# Mutating a minibinder against a bacterial pyridoxamine 5'-phosphate oxidase domain protein

The binder covers a patch of strands and loops on a bacterial pyridoxamine 5'-phosphate oxidase N-terminal domain-containing protein. Aromatic, aliphatic and proline side chains make up much of this surface, with histidines and charged residues among them. All structures and outcomes here are computed, and none has been checked in the lab.

Target sequence: MATWGEFARVAPVLAAEGRRLFYQYGVGLGFLATVRADGGPRLHPMCPVIDEGGLYAFIVPSPKRDDLRRDGRYAMHAFTPEQVDDEFYVTGRARVVTDSVRRAALKAAYHAPVPDDHELFEFEIQQCMLAKYERRGQWPPAYTKWADGASS

Starting minibinder, 72 residues: MKLTASEFIQYLNDFGKANKEDAATVREAFKAARDMRRYHKLFKAAGDKEYLDFMKKNGLKSAASLIAYYFR

Predicted starting complex, target first:
């Protein structure tokens, strides 16, 4: 799996498009899929943060956080755009960031105060997909897929 | 149709509670993000004191900060 920074280095156009779609509301917005204790799915809105090195989120004490702590598997889809039909999603594994220096830097750059009980997660990338529509309502879109390790 | 500042602040708190419990639906999340942008623009343009005091008290500066605050 790759960090977002590693992904952006090898697929800069795709990463830029993905970032644009995540940030269409002026802040990162997506839906996060996690794995429940019974193996079933959970889907919930959340705010990812993308910096030069990684894809992150500060996650409140919640069922989705309990899921990620137990099983890091995730999928994350950008909110539907208002002006286009384009879609972007990633899959991979999440892990808790315990580095207090990294946490402080991301907290200082965040759009809102971050309470101490919110945990910082990094989302590593296994696969992603961009669906790009030439015109709204004109299915099918052009698909671009990427997977980490395909070139090893 | 149009909420007062007091009503909008109550809506934010109700949404935040549901969202913290992972109970918000996809439809509710999309509408909440749009409403946060719409009402922030309206109350800021109006200079609504109750809304602006609320934002200052909570360290919130923009529609983006509202979304970041209530969607986590």
């Amino acid at each position: 799996m790759a960090t977002w920074g590693e992904f952006a280095r090898v697929a800069p156009v795709l990463a830029a498009e993905g970032r644009r779609l995540f940030y269409q509301y002026g802040v990162g917005l997506g839906f996060l899929a996690t794995v429940r204790a019974d193996g079933g799915p959970r889907l919930h809105p959340m705010c990812p943060v993308i910096d030069e090195g990684g894809l992150y989120a500060f996650i409140v004490p919640s069922p989705k956080r309990d899921d990620l702590r137990r099983d890091g598997r995730y999928a994350m889809h950008a909110f539907t755009p208002e002006q286009v039909d384009d879609e972007f999603y990633v899959t991979g594994r999440a892990r808790v960031v315990t580095d207090s220096v990294r946490r402080a830097a991301l907290k200082a750059a965040y759009h809102a105060p971050v309470p101490d009980d919110h945990e910082l997660f990094e989302f590593e990338i296994q696969q992603c997909m961009l669906a790009k529509y030439e015109r709204r309502g004109q299915w099918p879109p052009a698909y671009t897929k990427w997977a980490d390790g395909a070139s090893s | 149709m149009k909420l007062t500042a007091s009503e909008f602040i109550q809506y934010l708190n109700d949404f935040g509670k549901a969202n913290k419990e992972d109970a918000a639906t996809v439809r509710e999340a999309f509408k909440a993000a749009r409403d946060m942008r719409r009402y922030h623009k309206l109350f800021k343009a109006a200079g609504d004191k109750e809304y602006l005091d609320f934002m200052k008290k909570n360290g919130l500066k923009s529609a983006a900060s509202l979304i970041a605050y209530y969607f986590r």

The binder initially meets the target through the end of helix 1, the following loop, helices 2 and 4, and its last residue. Each mutant is built on and compared with the working design, meaning the best one so far. Mutations always refer to the binder.

## 1. A23L

A23L is predicted to be neutral. In the loop after helix 1, the alanine has no stable contact with the target, and leucine only grazes target H44. The added hydrophobic bulk seems to find little to bury itself against, and the mutation is dropped.

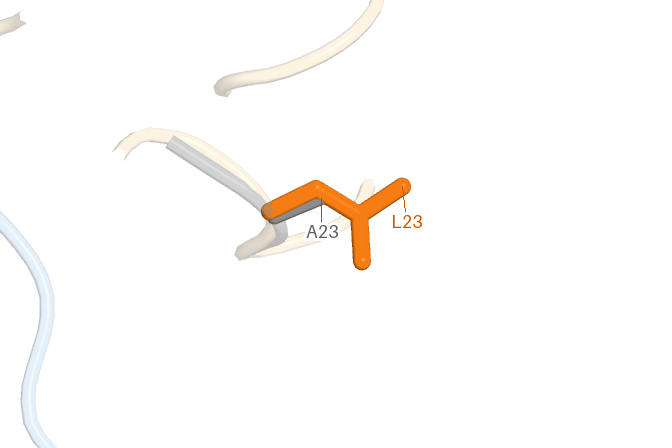
A23L, with the old side chain in gray and the new in orange; target residues, blue in these close-ups, are too distant to appear here. In every panel, a dashed line is a polar contact in that particular model; the discussion ignores those that don't recur across predictions.

## 2. F30N and I67Y

With F30N and I67Y, predicted binding stays about the same. On helix 2, phenylalanine rests against target F79, whereas asparagine only brushes target F31, F79 and T80. On helix 4, tyrosine meets target Y25, V27 and L29 just as isoleucine does, so that patch appears to have room for a ring. Neither mutation is kept.

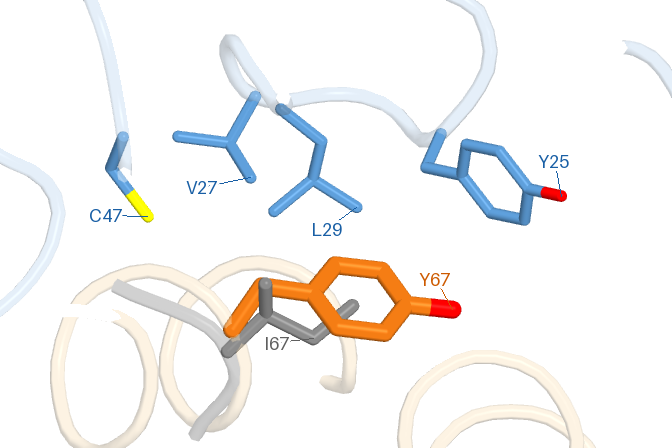
I67Y beside target Y25, V27, L29 and C47.

## 3. V26A and R37M

V26A plus R37M, both in helix 2, makes no real difference to predicted binding. Alanine still reaches target F31, as valine does. Methionine preserves the arginine's contact with target Y25 but cannot form its salt bridge to target E82, which suggests that the bridge is dispensable here. The working design stands.

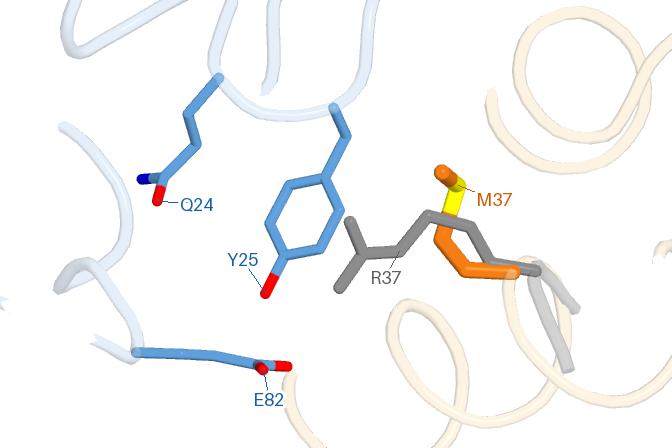
R37M with target Q24, Y25 and E82.

## 4. D22N and G59H

The D22N and G59H mutant is predicted to bind about as well as the working design. Binder D22, in the loop after helix 1, lies against target R42, H44, P63 and K64, making both a salt bridge and a hydrogen bond to the backbone of K64. Uncharged asparagine retains only R42 and H44.

In another loop, histidine at 59 leans on target P113, which glycine hardly reaches. A gain there could mask a loss at 22, or both effects could be small. The pair is set aside.

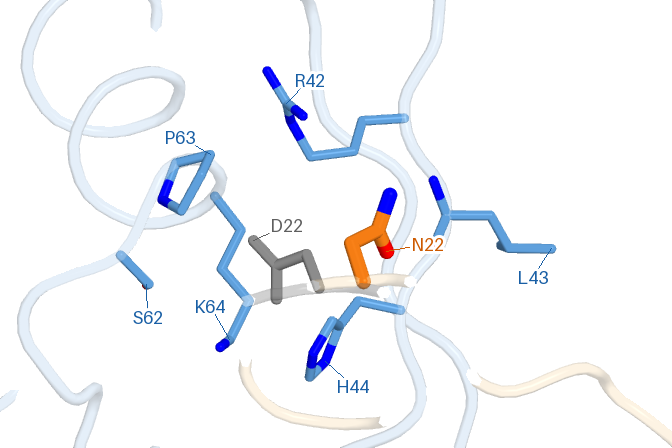
D22N among target R42, H44, P63, K64 and their neighbours.

## 5. Y69W

Y69W is predicted to bind worse. The tyrosine on helix 4 sits against target A112, but with tryptophan the model cannot place the binder reliably, leaving no new contacts to read. The larger indole may not fit beside this loop. Tyrosine stays.

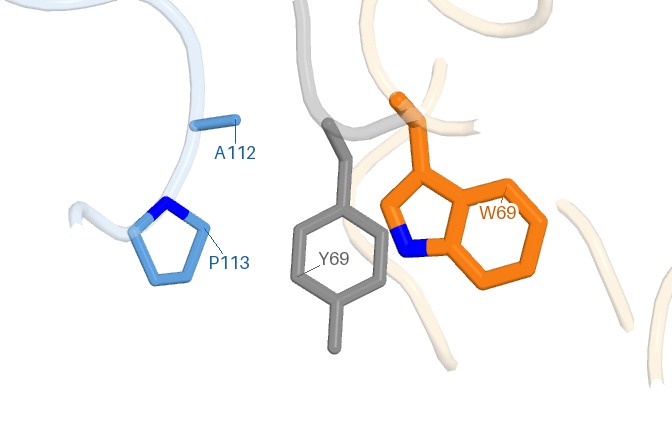
Y69W near target A112 and P113.

## 6. D22F

D22F is predicted to be deleterious. It replaces the loop aspartate that pairs with target K64, and the resulting binding mode is uncertain. Since the mutant carrying asparagine holds up, lost charge is probably not the whole explanation. More likely, a bulky nonpolar ring suits the polar surroundings of target R42, H44 and K64 poorly. It is not kept.

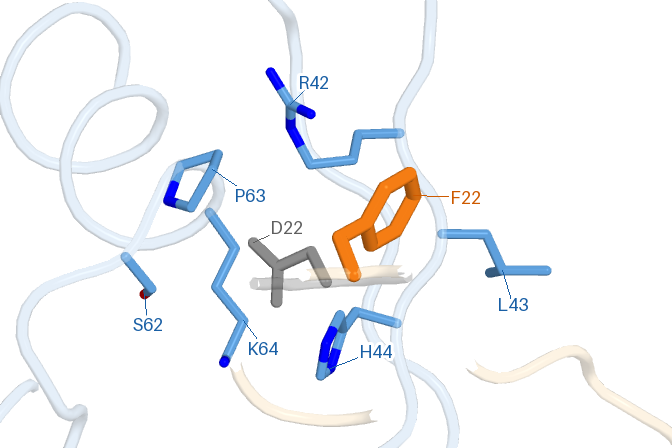
D22F set against target R42, H44, P63, K64 and nearby residues.

## 7. R37E and L60A

Together, R37E and L60A are predicted to bind far more weakly. Before the change, binder R37 touches target Y25 and pairs with E82, while the loop leucine skims target A112 and P113. Afterwards, no dependable arrangement of the complex emerges.

Methionine at 37 is tolerated in mutant 3, so repulsion between the new glutamate and target E82 is a likelier cause than the missing bridge. Shrinking the leucine could also disturb the binder's own packing, and this mutant cannot separate the two. Both are discarded.

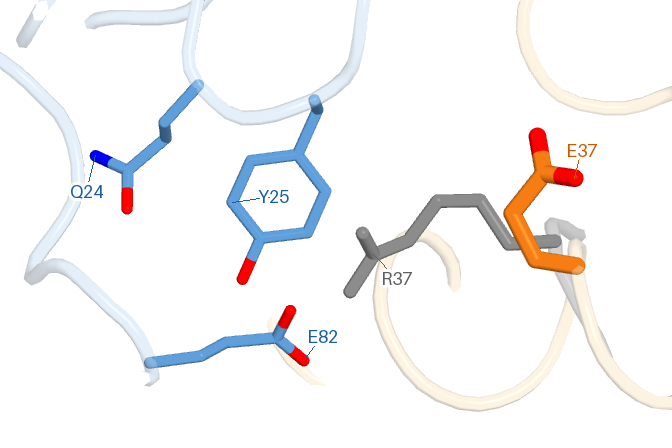
R37E near target Q24, Y25 and E82, with the mutant overlaid on the earlier design's pose.

## 8. E21K and F30N

Combining E21K with F30N is predicted to be neutral. Position 21, on helix 1, only grazes target P63 with either charge. Asparagine at 30 again swaps the ring's packing against target F79 for faint contact with F31, F79 and T80. With a similar result in mutant 2, the phenylalanine looks nonessential. Nothing is carried forward.

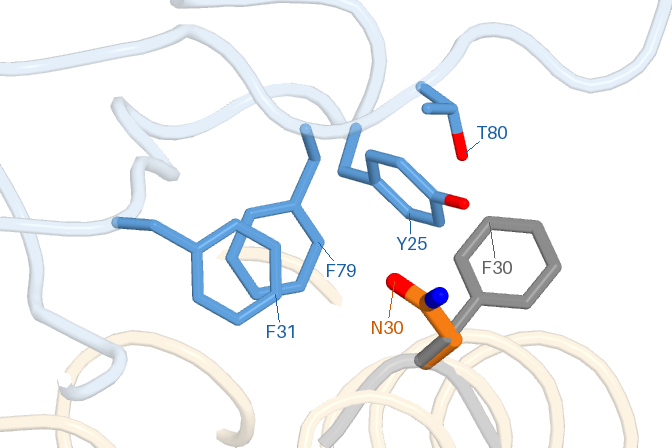
F30N facing target Y25, F31, F79 and T80.

## 9. N19Y

N19Y is predicted to bind far better. The asparagine on helix 1 scarcely reaches target P45 and K64. Tyrosine settles against target H44 and P45 and forms a hydrogen bond to the backbone of P45. Its length and chemistry plausibly explain the gain, with a ring to cover histidine and proline and a hydroxyl available for an exposed strand backbone.

Nearby, the backbone of binder A24 gains a hydrogen bond to target H44, although binder A64 and I67 lose contact with target V27 and Y25, respectively. This mutant becomes the working design.

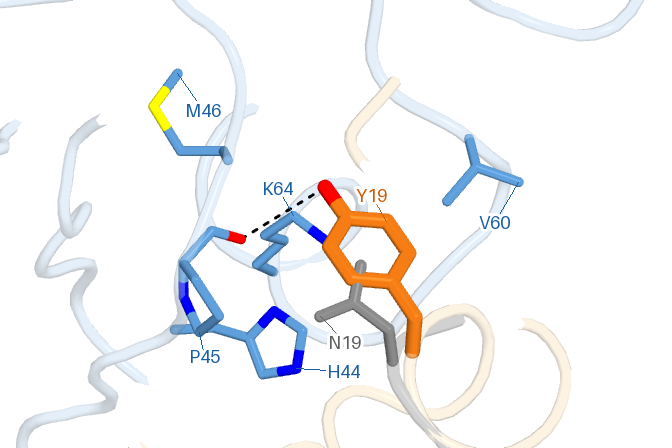
N19Y alongside target H44, P45, M46, V60 and K64.

## 10. Y69F

Y69F leaves predicted binding essentially unchanged. Phenylalanine rests on target A112 as tyrosine does, so the hydroxyl seems unimportant. Taken with the tryptophan result, this suggests that ring size matters more at this helix 4 position. The working design keeps its tyrosine.

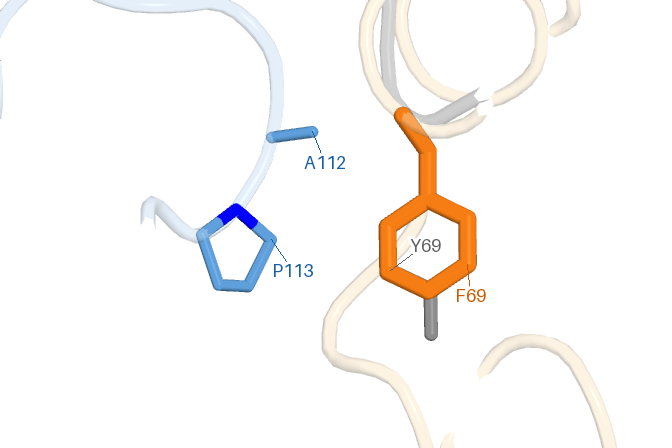
Y69F next to target A112 and P113.

## 11. R72K

R72K is predicted to bind more weakly. In the working design, the terminal arginine lies along target Y110, P115 and H118 and hydrogen bonds to the backbone of P113. Lysine keeps the charge and the packing but loses that bond, while binder F71 slips away from target M46 and C47. Positive charge alone appears insufficient, and the mutation is rejected.

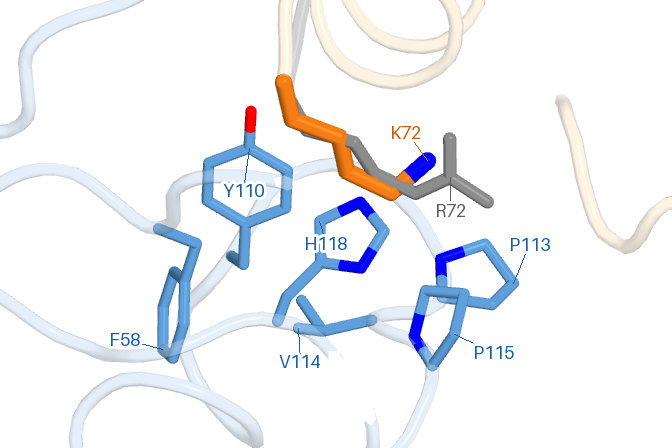
R72K with target Y110, P113, P115, H118 and surrounding residues.

## 12. F30I and R72Q

F30I with R72Q is predicted to be beneficial. Isoleucine covers the same target F31, F79 and T80 that phenylalanine contacts in the working design. Glutamine gives up the charge and the contact with target P115, but holds on to Y110, H118 and the hydrogen bond to the P113 backbone.

That bond, present with arginine and glutamine but absent with lysine, may be what position 72 needs. Still, the contacts do not explain the improvement, and neither mutation can be credited alone. Both enter the working design.

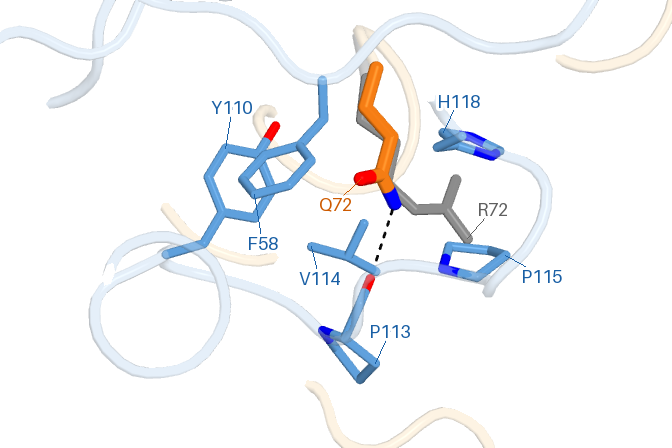
R72Q beside target Y110, P113, P115, H118 and their neighbours.

## 13. A24V

The A24V mutant is predicted to bind more tightly. Like alanine, valine in this loop touches target H44 and P45 and hydrogen bonds to H44 through its backbone. Its branched side chain may fill the space more fully or steady the loop. Consistent with that, binder D22 gains a hydrogen bond to target H44, and binder K20 and A29 regain contact with target V60 and F31, respectively. Valine joins the working design.

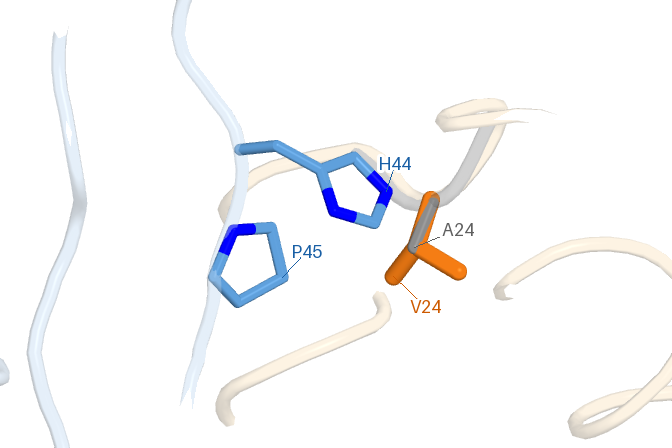
A24V against target H44 and P45.

## 14. E21Y

For E21Y, the prediction is no appreciable change. Tyrosine only skims target P63, as glutamate and lysine do, so this helix 1 position seems too peripheral for a ring to help. Binder Q72 picks up hydrogen bonds to target V60 and H118, without evident benefit. The glutamate remains.

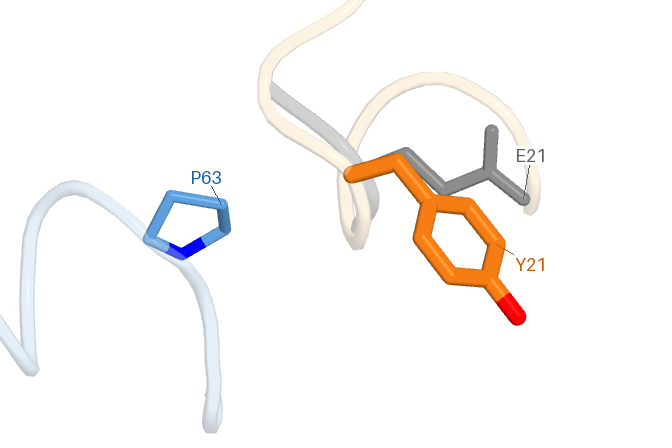
E21Y near target P63.

## 15. Y19G and L60F

Y19G and L60F together are predicted to be strongly deleterious. Glycine gives up the tyrosine's packing against target H44, P45 and V60 and its hydrogen bond to the P45 backbone, leaving faint contact with H44 and K64. Binder A23 also loses its backbone hydrogen bond to target H44.

Phenylalanine at 60 sits more firmly on target P113 than leucine does. Given mutant 9, losing the tyrosine is the likely main cause, though L60F is not tested alone. Neither mutation is retained.

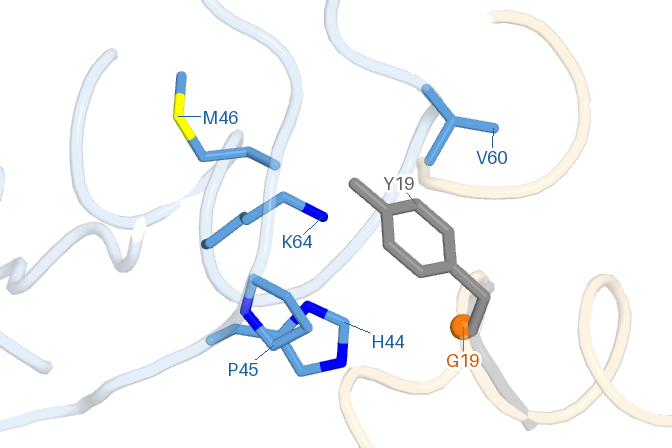
Y19G with target H44, P45, M46, V60 and K64.

## 16. A68L

A68L is predicted to bind worse. The helix 4 alanine nestles against target Y110 and hydrogen bonds to it through its backbone. Leucine reaches further, adding target V27, C47 and H111, but that bond disappears. Binder A64, Y69 and F71 also lose contact with target H111, A112 and M46, respectively. The larger side chain probably nudges the helix out of its seat, so alanine stays.

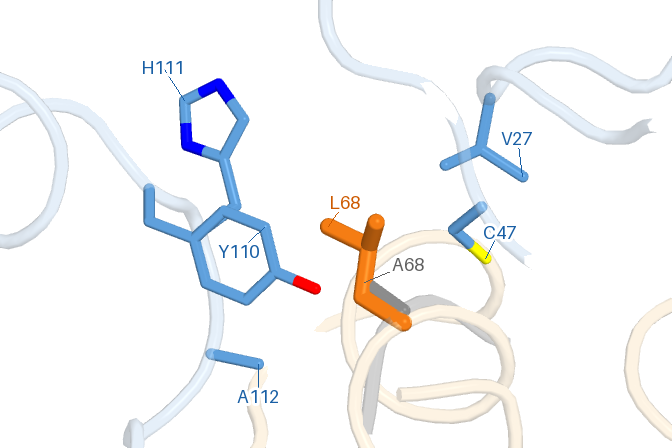
A68L among target V27, C47, Y110, H111 and A112.

## What this target wants from a binder

The best design carries N19Y, A24V, F30I and R72Q. It has a confidently modelled interface and is predicted to bind far better than the start.

Final sequence: MKLTASEFIQYLNDFGKAYKEDAVTVREAIKAARDMRRYHKLFKAAGDKEYLDFMKKNGLKSAASLIAYYFQ

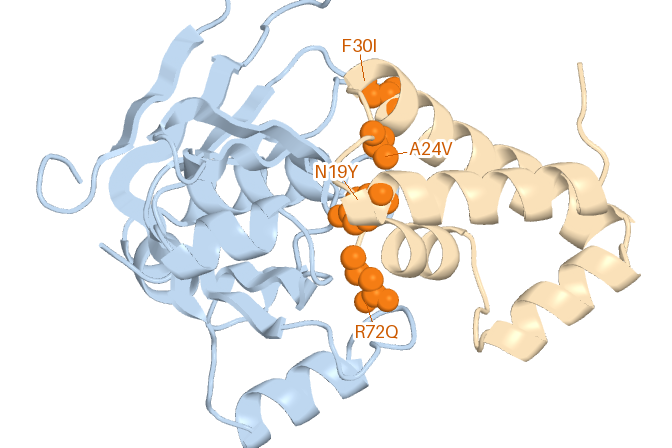
The final complex, with the target in pale blue, the binder in pale orange and the side chains that differ from the start as orange spheres.

Above all, the predictions favor covering target H44 and P45. Tyrosine at binder 19 supplies both packing and a hydrogen bond there, with valine at 24 filling in alongside. A small polar residue suits binder 22, near target R42 and K64, whereas phenylalanine does not.

On helix 2, the favored design sets binder V26, A29 and I30 against the aromatic patch of target F31 and F79, though mutants with smaller residues at 26 or 30 hold up. Arginine or methionine appears acceptable at binder 37. An acid there, facing target E82, is best avoided, although that evidence comes from a double mutant.

On helix 4, binder I67 and F71 provide hydrophobic contact around target L29. The predictions favor alanine over leucine at 68, and tyrosine or phenylalanine over tryptophan at 69. At 72, they favor a side chain that keeps the hydrogen bond to the target P113 backbone, as glutamine and arginine do and lysine does not. Extra bulk at binder 21 or 23 brings no predicted gain.